Redesigning a minibinder for a mimivirus J domain

The target is the J domain of DnaJ-like protein R260 from Acanthamoeba polyphaga mimivirus.

Target sequence: DLYEILGLTPSASEEDIKKAYRKLAIKYHPDKNKGNPEAEEMFKKINHANSILSNSEKRRVYDQYG

Starting binder sequence: MSMKEELKRLARKVDSGFEDDVYRLALKNLGDEESARKYRDKVVRIVREFFEEFGLDPGDDELIDDLAELLMSVFNDVKAELKARQ

In silico complex, binder last:
């Protein structure tokens, strides 16, 4: 669930998504988490979630078809 | 002006001179060309990630502040590596 990856609910505003992504992208950035494969995996997940949820068209499709 | 504030200023306006400005800032603070080039390359990669690949807005003051914190963390790592080999 992309919302869960960002720590949000489906009712989240665009601003909520932007703020959550920013905080997580900094937290899990490879340069702060060198050699940590779990953080690397989380970084990939949060980037994917953001690419879908921060785009209004992609978000609408995701909300309809999961 | 602190290095963090200089980094914020540069990140808000990424233009054709950005890479050189970051290099000169790093060289001024490190005194070592190899370390300054290493830092510049890391900064360029991170800034590209956030503004081009992830589509984040350089006009977002909270983003710029948090980004500068990350860039300072990277700088301190480069500085520590330089100090360790001297």
């Amino acid at each position: 669930d992309l919302y869960e990856i960002l720590g949000l609910t489906p009712s989240a505003s665009e601003e909520d998504i932007k703020k959550a992504y920013r905080k997580l992208a900094i937290k899990y950035h490879p340069d702060k988490n060198k050699g940590n494969p779990e953080a690397e995996e989380m970084f990939k997940k949060i980037n994917h979630a953001n690419s879908i949820l921060s785009n209004s068209e992609k978000r609408r499709v995701y909300d309809q078809y999961g | 002006m602190s290095m963090k504030e200089e980094l914020k200023r540069l990140a808000r306006k990424v233009d054709s001179g950005f890479e050189d400005d970051v290099y000169r800032l790093a060289l001024k603070n490190l005194g070592d060309e190899e370390s300054a080039r290493k830092y510049r390359d890391k900064v360029v990669r991170i800034v590209r990630e956030f503004f081009e690949e992830f589509g984040l807005d350089p006009g977002d003051d909270e983003l710029i502040d948090d980004l500068a914190e990350l860039l300072m963390s990277v700088f301190n790592d480069v500085k520590a590596e330089l100090k360790a080999r001297q």

Nothing here is measured in a lab: every structure and every outcome is a computed prediction.

1. F50L and F54M, in helix 3 of the binder, appear to have little effect on predicted binding. F50 lies against target A25, I26 and H29, whereas the smaller leucine only grazes H29. M54 keeps the old contact with target Y21 and also reaches target F43, so losses and gains may cancel. The starting design remains the reference, the best design so far, on which the next round builds.

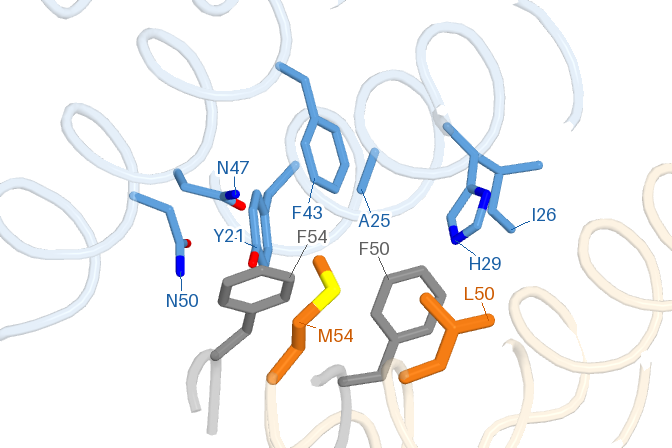
F50L and F54M near target Y21, A25, I26, H29 and F43, with old side chains in gray, new ones in orange and target residues in blue. In every panel, a dashed line is a polar contact in that particular model; the discussion ignores those that don't recur across predictions.

2. The L56V and S73A variant is a keeper, predicted to bind better. Loop position 56 has no lasting target contact before or after, and position 73 in helix 4 only brushes the target. The binder shifts, however: its F51 settles against target R22 and I26, and its D60 forms a salt bridge with target K23, while its I46, E49 and F54 lose contacts. The new placement may explain the gain, though neither edit can take sole credit. Both enter the reference.

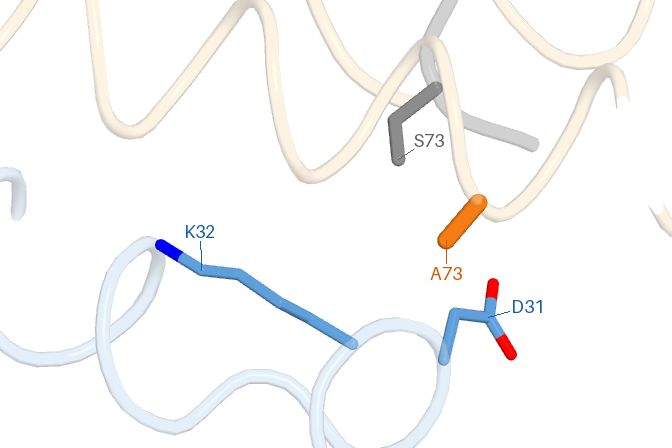
S73A beside target D31 and K32.

3. Next comes the L63P and L70N variant. Predicted verdict: an impaired binder. In the reference, L63 rests on target K23, and L70 on target H29, D31 and K32. The variant cannot be placed reliably on the target. Proline may disrupt helix 4, and polar asparagine is probably a poor substitute for leucine's hydrophobic surface.

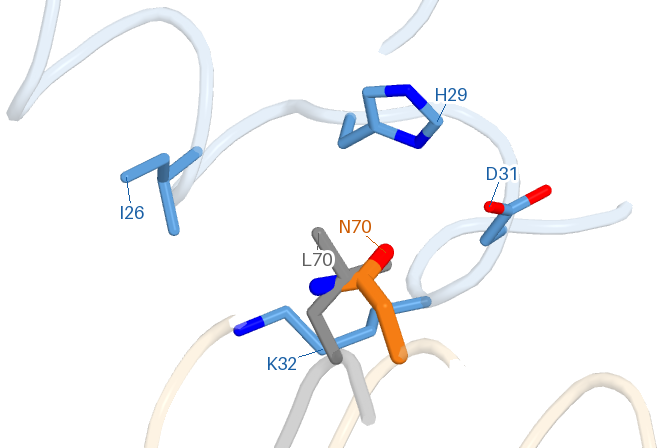
L70N among target I26, H29, D31 and K32.

4. With F51E and L70T, predicted binding deteriorates sharply relative to the reference. A charge replaces the ring that covers target R22 and I26, and a short, polar side chain replaces the leucine beside target H29. No convincing complex emerges, plausibly because two hydrophobic contacts are weakened at once.

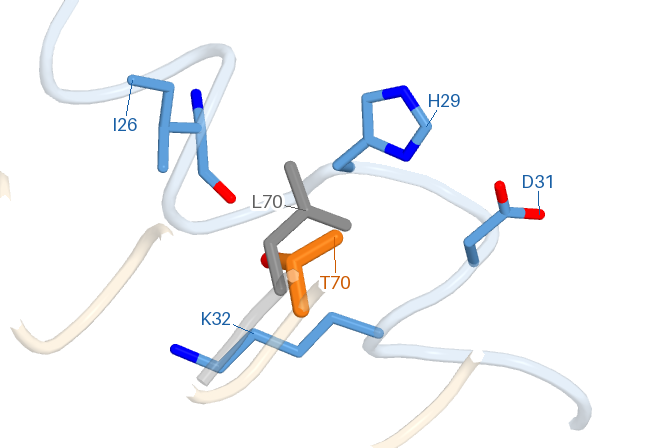
L70T with target I26, H29, D31 and K32.

5. F51I and L70M modify the same binder positions, and predicted affinity falls. Both side chains stay hydrophobic, yet the binder's placement is again uncertain. This suggests that shape matters as well as greasiness at one or both sites.

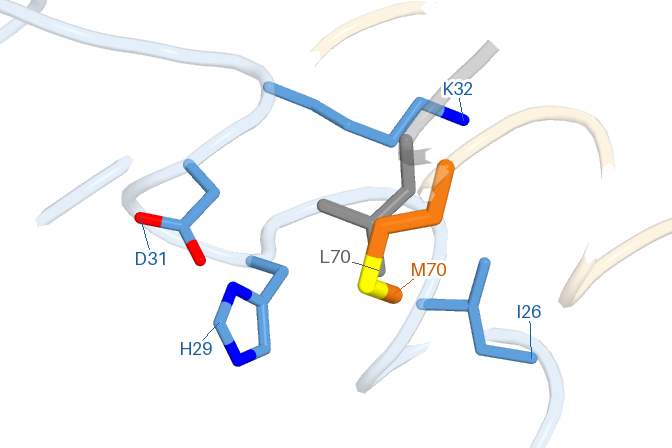
L70M next to target I26, H29, D31 and K32.

6. D66E, L67N and L70R are expected to leave the binder far less able to bind. In the reference, D66 pairs with target K32 and L67 skims target I26. The variant's contacts are too uncertain to read, but arginine at 70 would bring a positive charge close to target K32, and asparagine at 67 would make this face of helix 4 more polar.

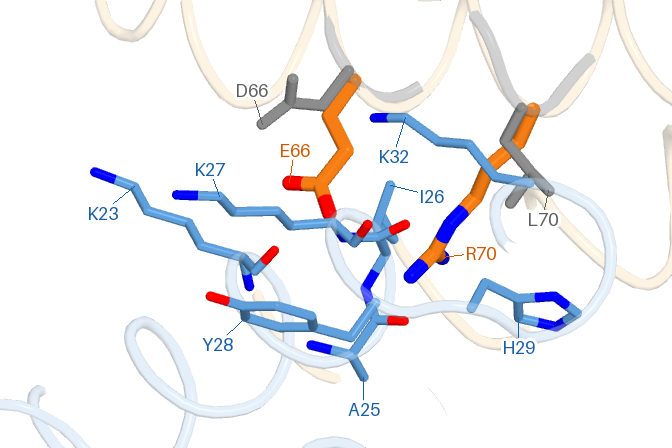
L70R and D66E laid onto the reference pose, near target K23, I26, H29 and K32.

7. F54A and D66M appear to improve predicted binding greatly. F54 has no stable contact in the reference, but A54 tucks against target Y21 and makes a backbone hydrogen bond to target R22. M66 trades a salt bridge with target K32 for packing against target K23 and I26. Binder F51 and D60 lose their contacts, while binder E49, V56 and E62 engage target H29, R22 and K23, respectively. Alanine may let the backbone approach, and methionine probably suits the isoleucine and the lysine's hydrocarbon stem. The pair is carried forward.

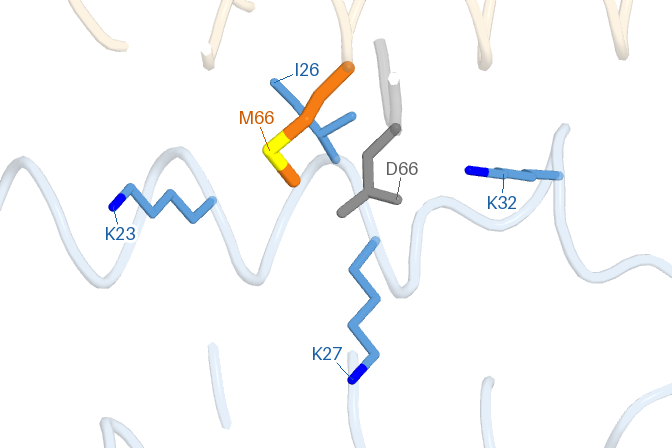
D66M among target K23, I26, K27 and K32.

8. The I46V, A54Y and E69D variant is one to drop, predicted to bind far worse. Shortening I46 loses the packing it now has against target H29, and shortening E69 breaks a salt bridge with target K32. Y54 retains alanine's contacts. Lost reach is therefore a reasonable explanation, although tyrosine's bulk may also cost something.

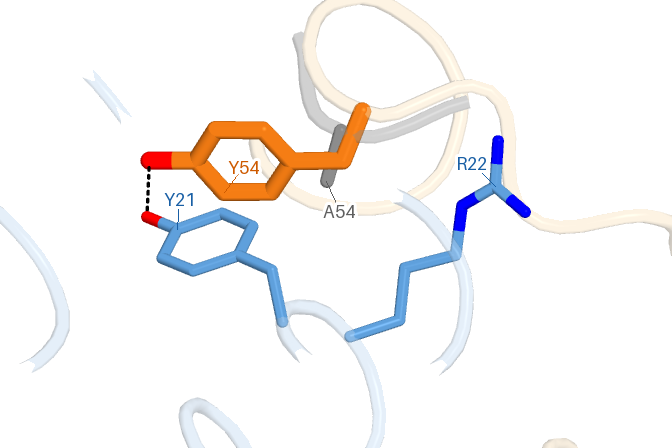
A54Y beside target Y21 and R22.

9. This round tries M3F and K83E. Predicted verdict: a weaker binder. Position 3 in helix 1 and position 83 in helix 4 make no sustained contact with the target in either design, so the contacts do not explain the decline.

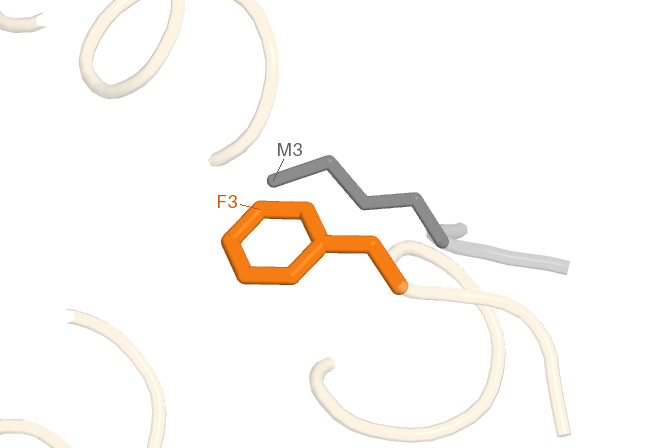
M3F, with no target residue close enough to draw.

10. With V14P and M66A, modelled binding deteriorates greatly against the reference. Methionine spans target K23 and I26, but alanine hardly reaches I26. Binder residues 54 to 56 also lose their hold on target R22, which meets binder F50 and F51 instead. This fits a need for a long nonpolar side chain at 66, though the proline, in a loop off the interface, could affect the fold.

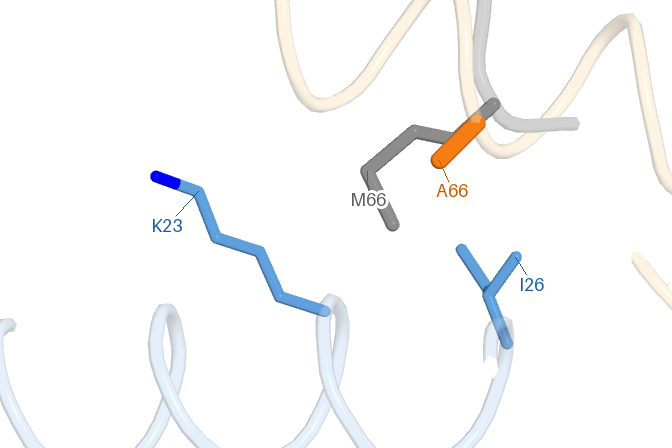
M66A facing target K23 and I26.

11. R45N, E62D and L67F alter the binder, and its computed affinity falls steeply. The shorter side chains at 45 and 62 lose their salt bridges to target D31 and K23, respectively. F67 makes fuller contact with target I26 than leucine does, but binder F50 leaves that residue, and binder E49 loses its hydrogen bond to target H29. The added packing seems too little to repay these losses.

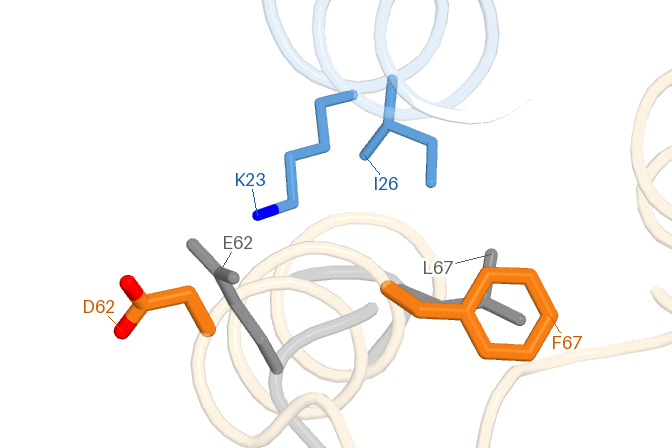
L67F and E62D near target K23 and I26.

12. M1Q and A73D are predicted to leave the binder less able to bind. Position 1 stays off the interface. D73 replaces alanine's packing against target K32 with a salt bridge, but binder E69 loses its own bridge to that lysine. The charge pair has only changed hands, which may not offset the cost of drawing aspartate out of water.

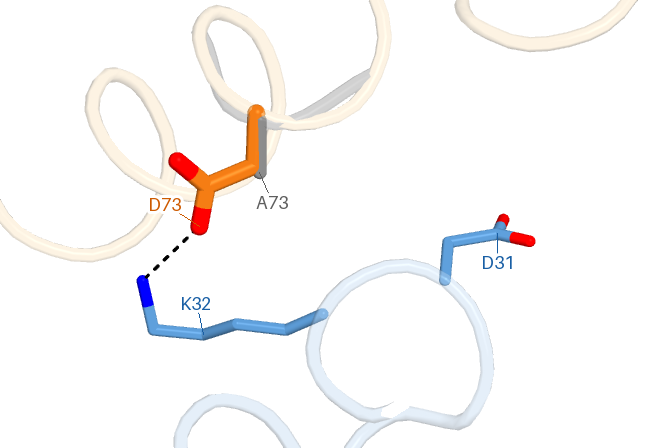
A73D beside target D31 and K32.

13. E49M, A54W and V74Y appear to impair predicted binding severely. No dependable bound arrangement is found. Methionine cannot reproduce glutamate's hydrogen bond to target H29, and the large rings may crowd the places where A54 meets target Y21 and V74 meets target D31.

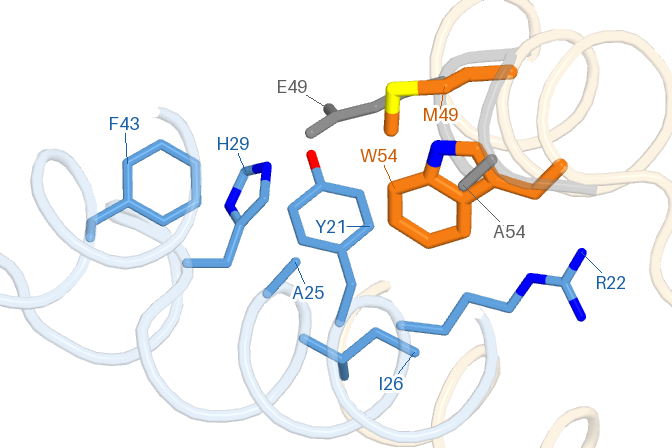
A54W and E49M near target Y21, R22, I26 and H29.

14. The E49D and E62Q variant is dropped, with much worse predicted binding. Aspartate keeps the charge at 49 but is one carbon shorter, and the hydrogen bond to target H29 disappears. Glutamine keeps the length at 62 but is neutral, so the salt bridge to target K23 becomes a hydrogen bond. Binder A73 also leaves target K32. Even conservative edits can evidently be costly where reach or charge matters.

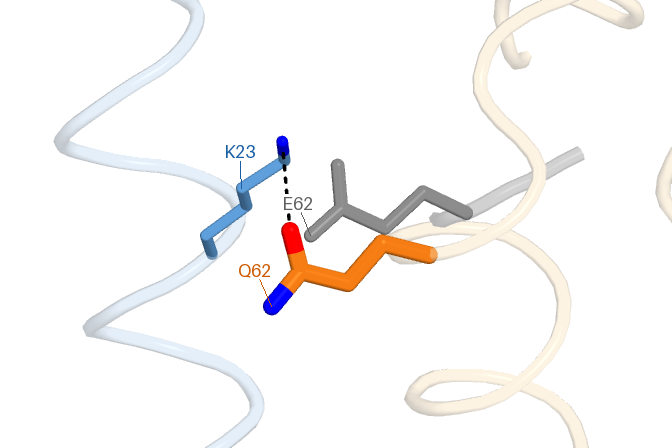
E62Q facing target K23.

15. Next are R45Q, A54E and D60E. Predicted verdict: an impaired binder. E54 forms salt bridges with target K18 and R22, and E60 with target K19. In exchange, position 45 loses its bridge to target D31, position 54 gives up alanine's packing and backbone bond, and binder E49 releases target H29. The new charge pairs seem to be worth less than the arrangement they replace.

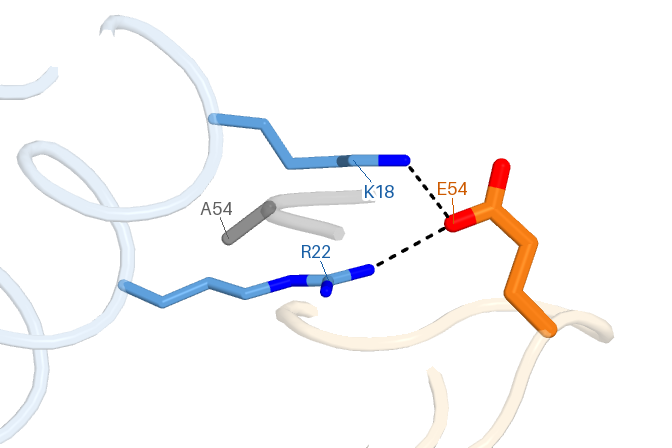
A54E with target K18 and R22, the old binder laid onto the new pose.

16. With L70I and D77W, predicted binding drops far below the reference, and the binder has no well-defined seat. Tryptophan cannot keep D77's salt bridge to target K34, and isoleucine branches closer to the backbone than leucine, which may spoil the fit against target H29, D31 and K32. Every replacement of L70 so far accompanies an uncertain complex, though none is tested alone.

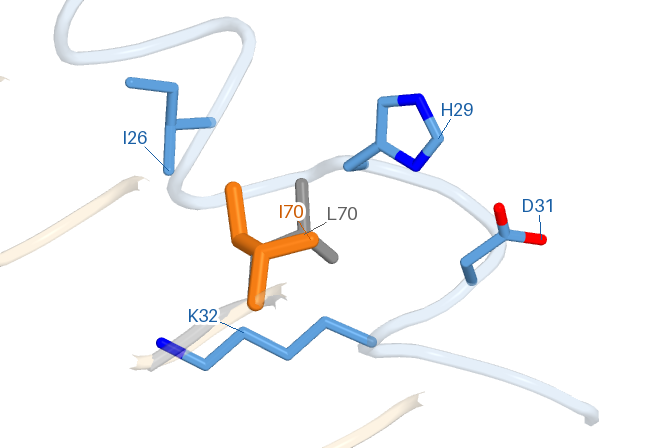
L70I laid onto the reference pose, among target I26, H29, D31 and K32.

17. L10I, A11L and F18L modify helices 1 and 2 of the binder, and its predicted affinity rises. None of these positions holds a target contact before or after, so the interface offers no direct explanation. Better packing within the binder is one possibility. All three edits join the reference.

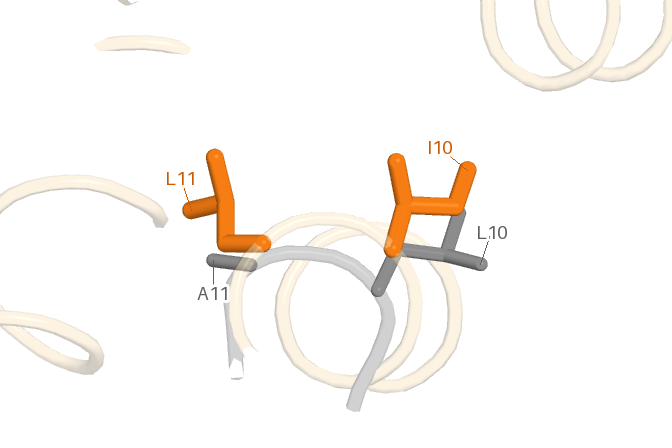
L10I and A11L, with no target residue near enough to show.

18. R12K, D21A and K83E are expected to leave the binder about as able to bind as before. They lie in helices 1, 2 and 4, and neither the old nor the new side chains engage the target consistently. The reference stays.

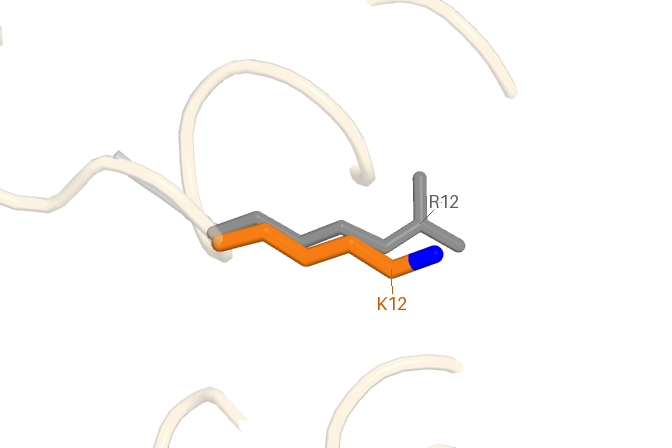
R12K, with no target residue within drawing range.

19. D20E and K83E appear to have no appreciable effect on predicted binding. Both binder positions remain off the interface, and neither edit is kept. K83E has now appeared in two neutral variants, which hints that M3F is the liability in round 9.

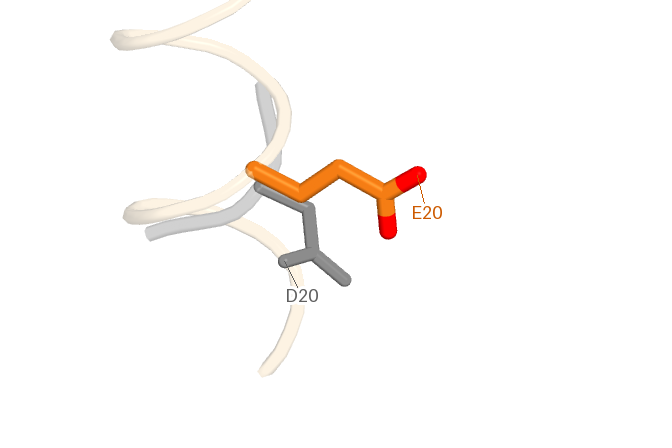
D20E, with no target residue close enough to appear.

The best design is the reference from round 17, carrying L10I, A11L, F18L, F54A, L56V, D66M and S73A. It is predicted to bind far better than the starting design, through a confidently modelled interface.

Final binder sequence: MSMKEELKRILRKVDSGLEDDVYRLALKNLGDEESARKYRDKVVRIVREFFEEAGVDPGDDELIDMLAELLMAVFNDVKAELKARQ

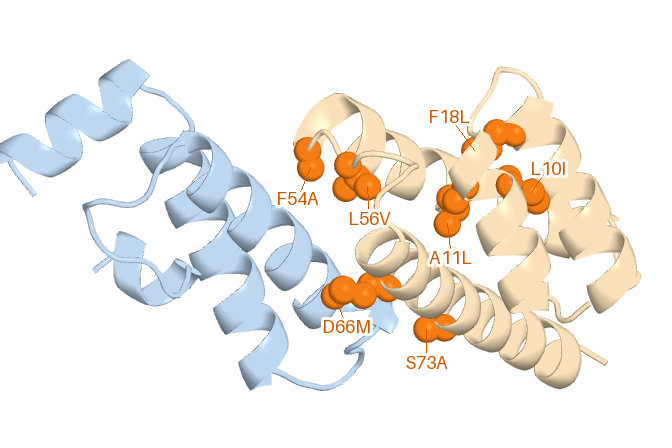
The whole final complex, with the target in pale blue, the binder in pale orange and side chains that differ from the start as orange spheres.

For this target, the predictions favor a hydrophobic center on binder helices 3 and 4. Binder F50, M66 and L67 surround target I26, while binder I46, F50 and L70 meet target H29. Leucine at 70 and a long nonpolar side chain at 66 look especially worth keeping, whereas position 50 tolerates leucine alongside F54M in the starting design. Alanine is favored at 73, against target K32, and at 54, where it touches target Y21 and joins binder G55 in backbone hydrogen bonds to target R22.

Around that center, the predictions favor charged side chains with enough reach: binder R45 for target D31, E49 for target H29, E62 for target K23 and D77 for target K34. They argue against shortening or neutralizing these residues, replacing L70, putting proline in helix 4, or placing a large ring at 54, although each warning rests on edits made in combination. They also discourage adding a salt bridge at the expense of contacts the binder already has.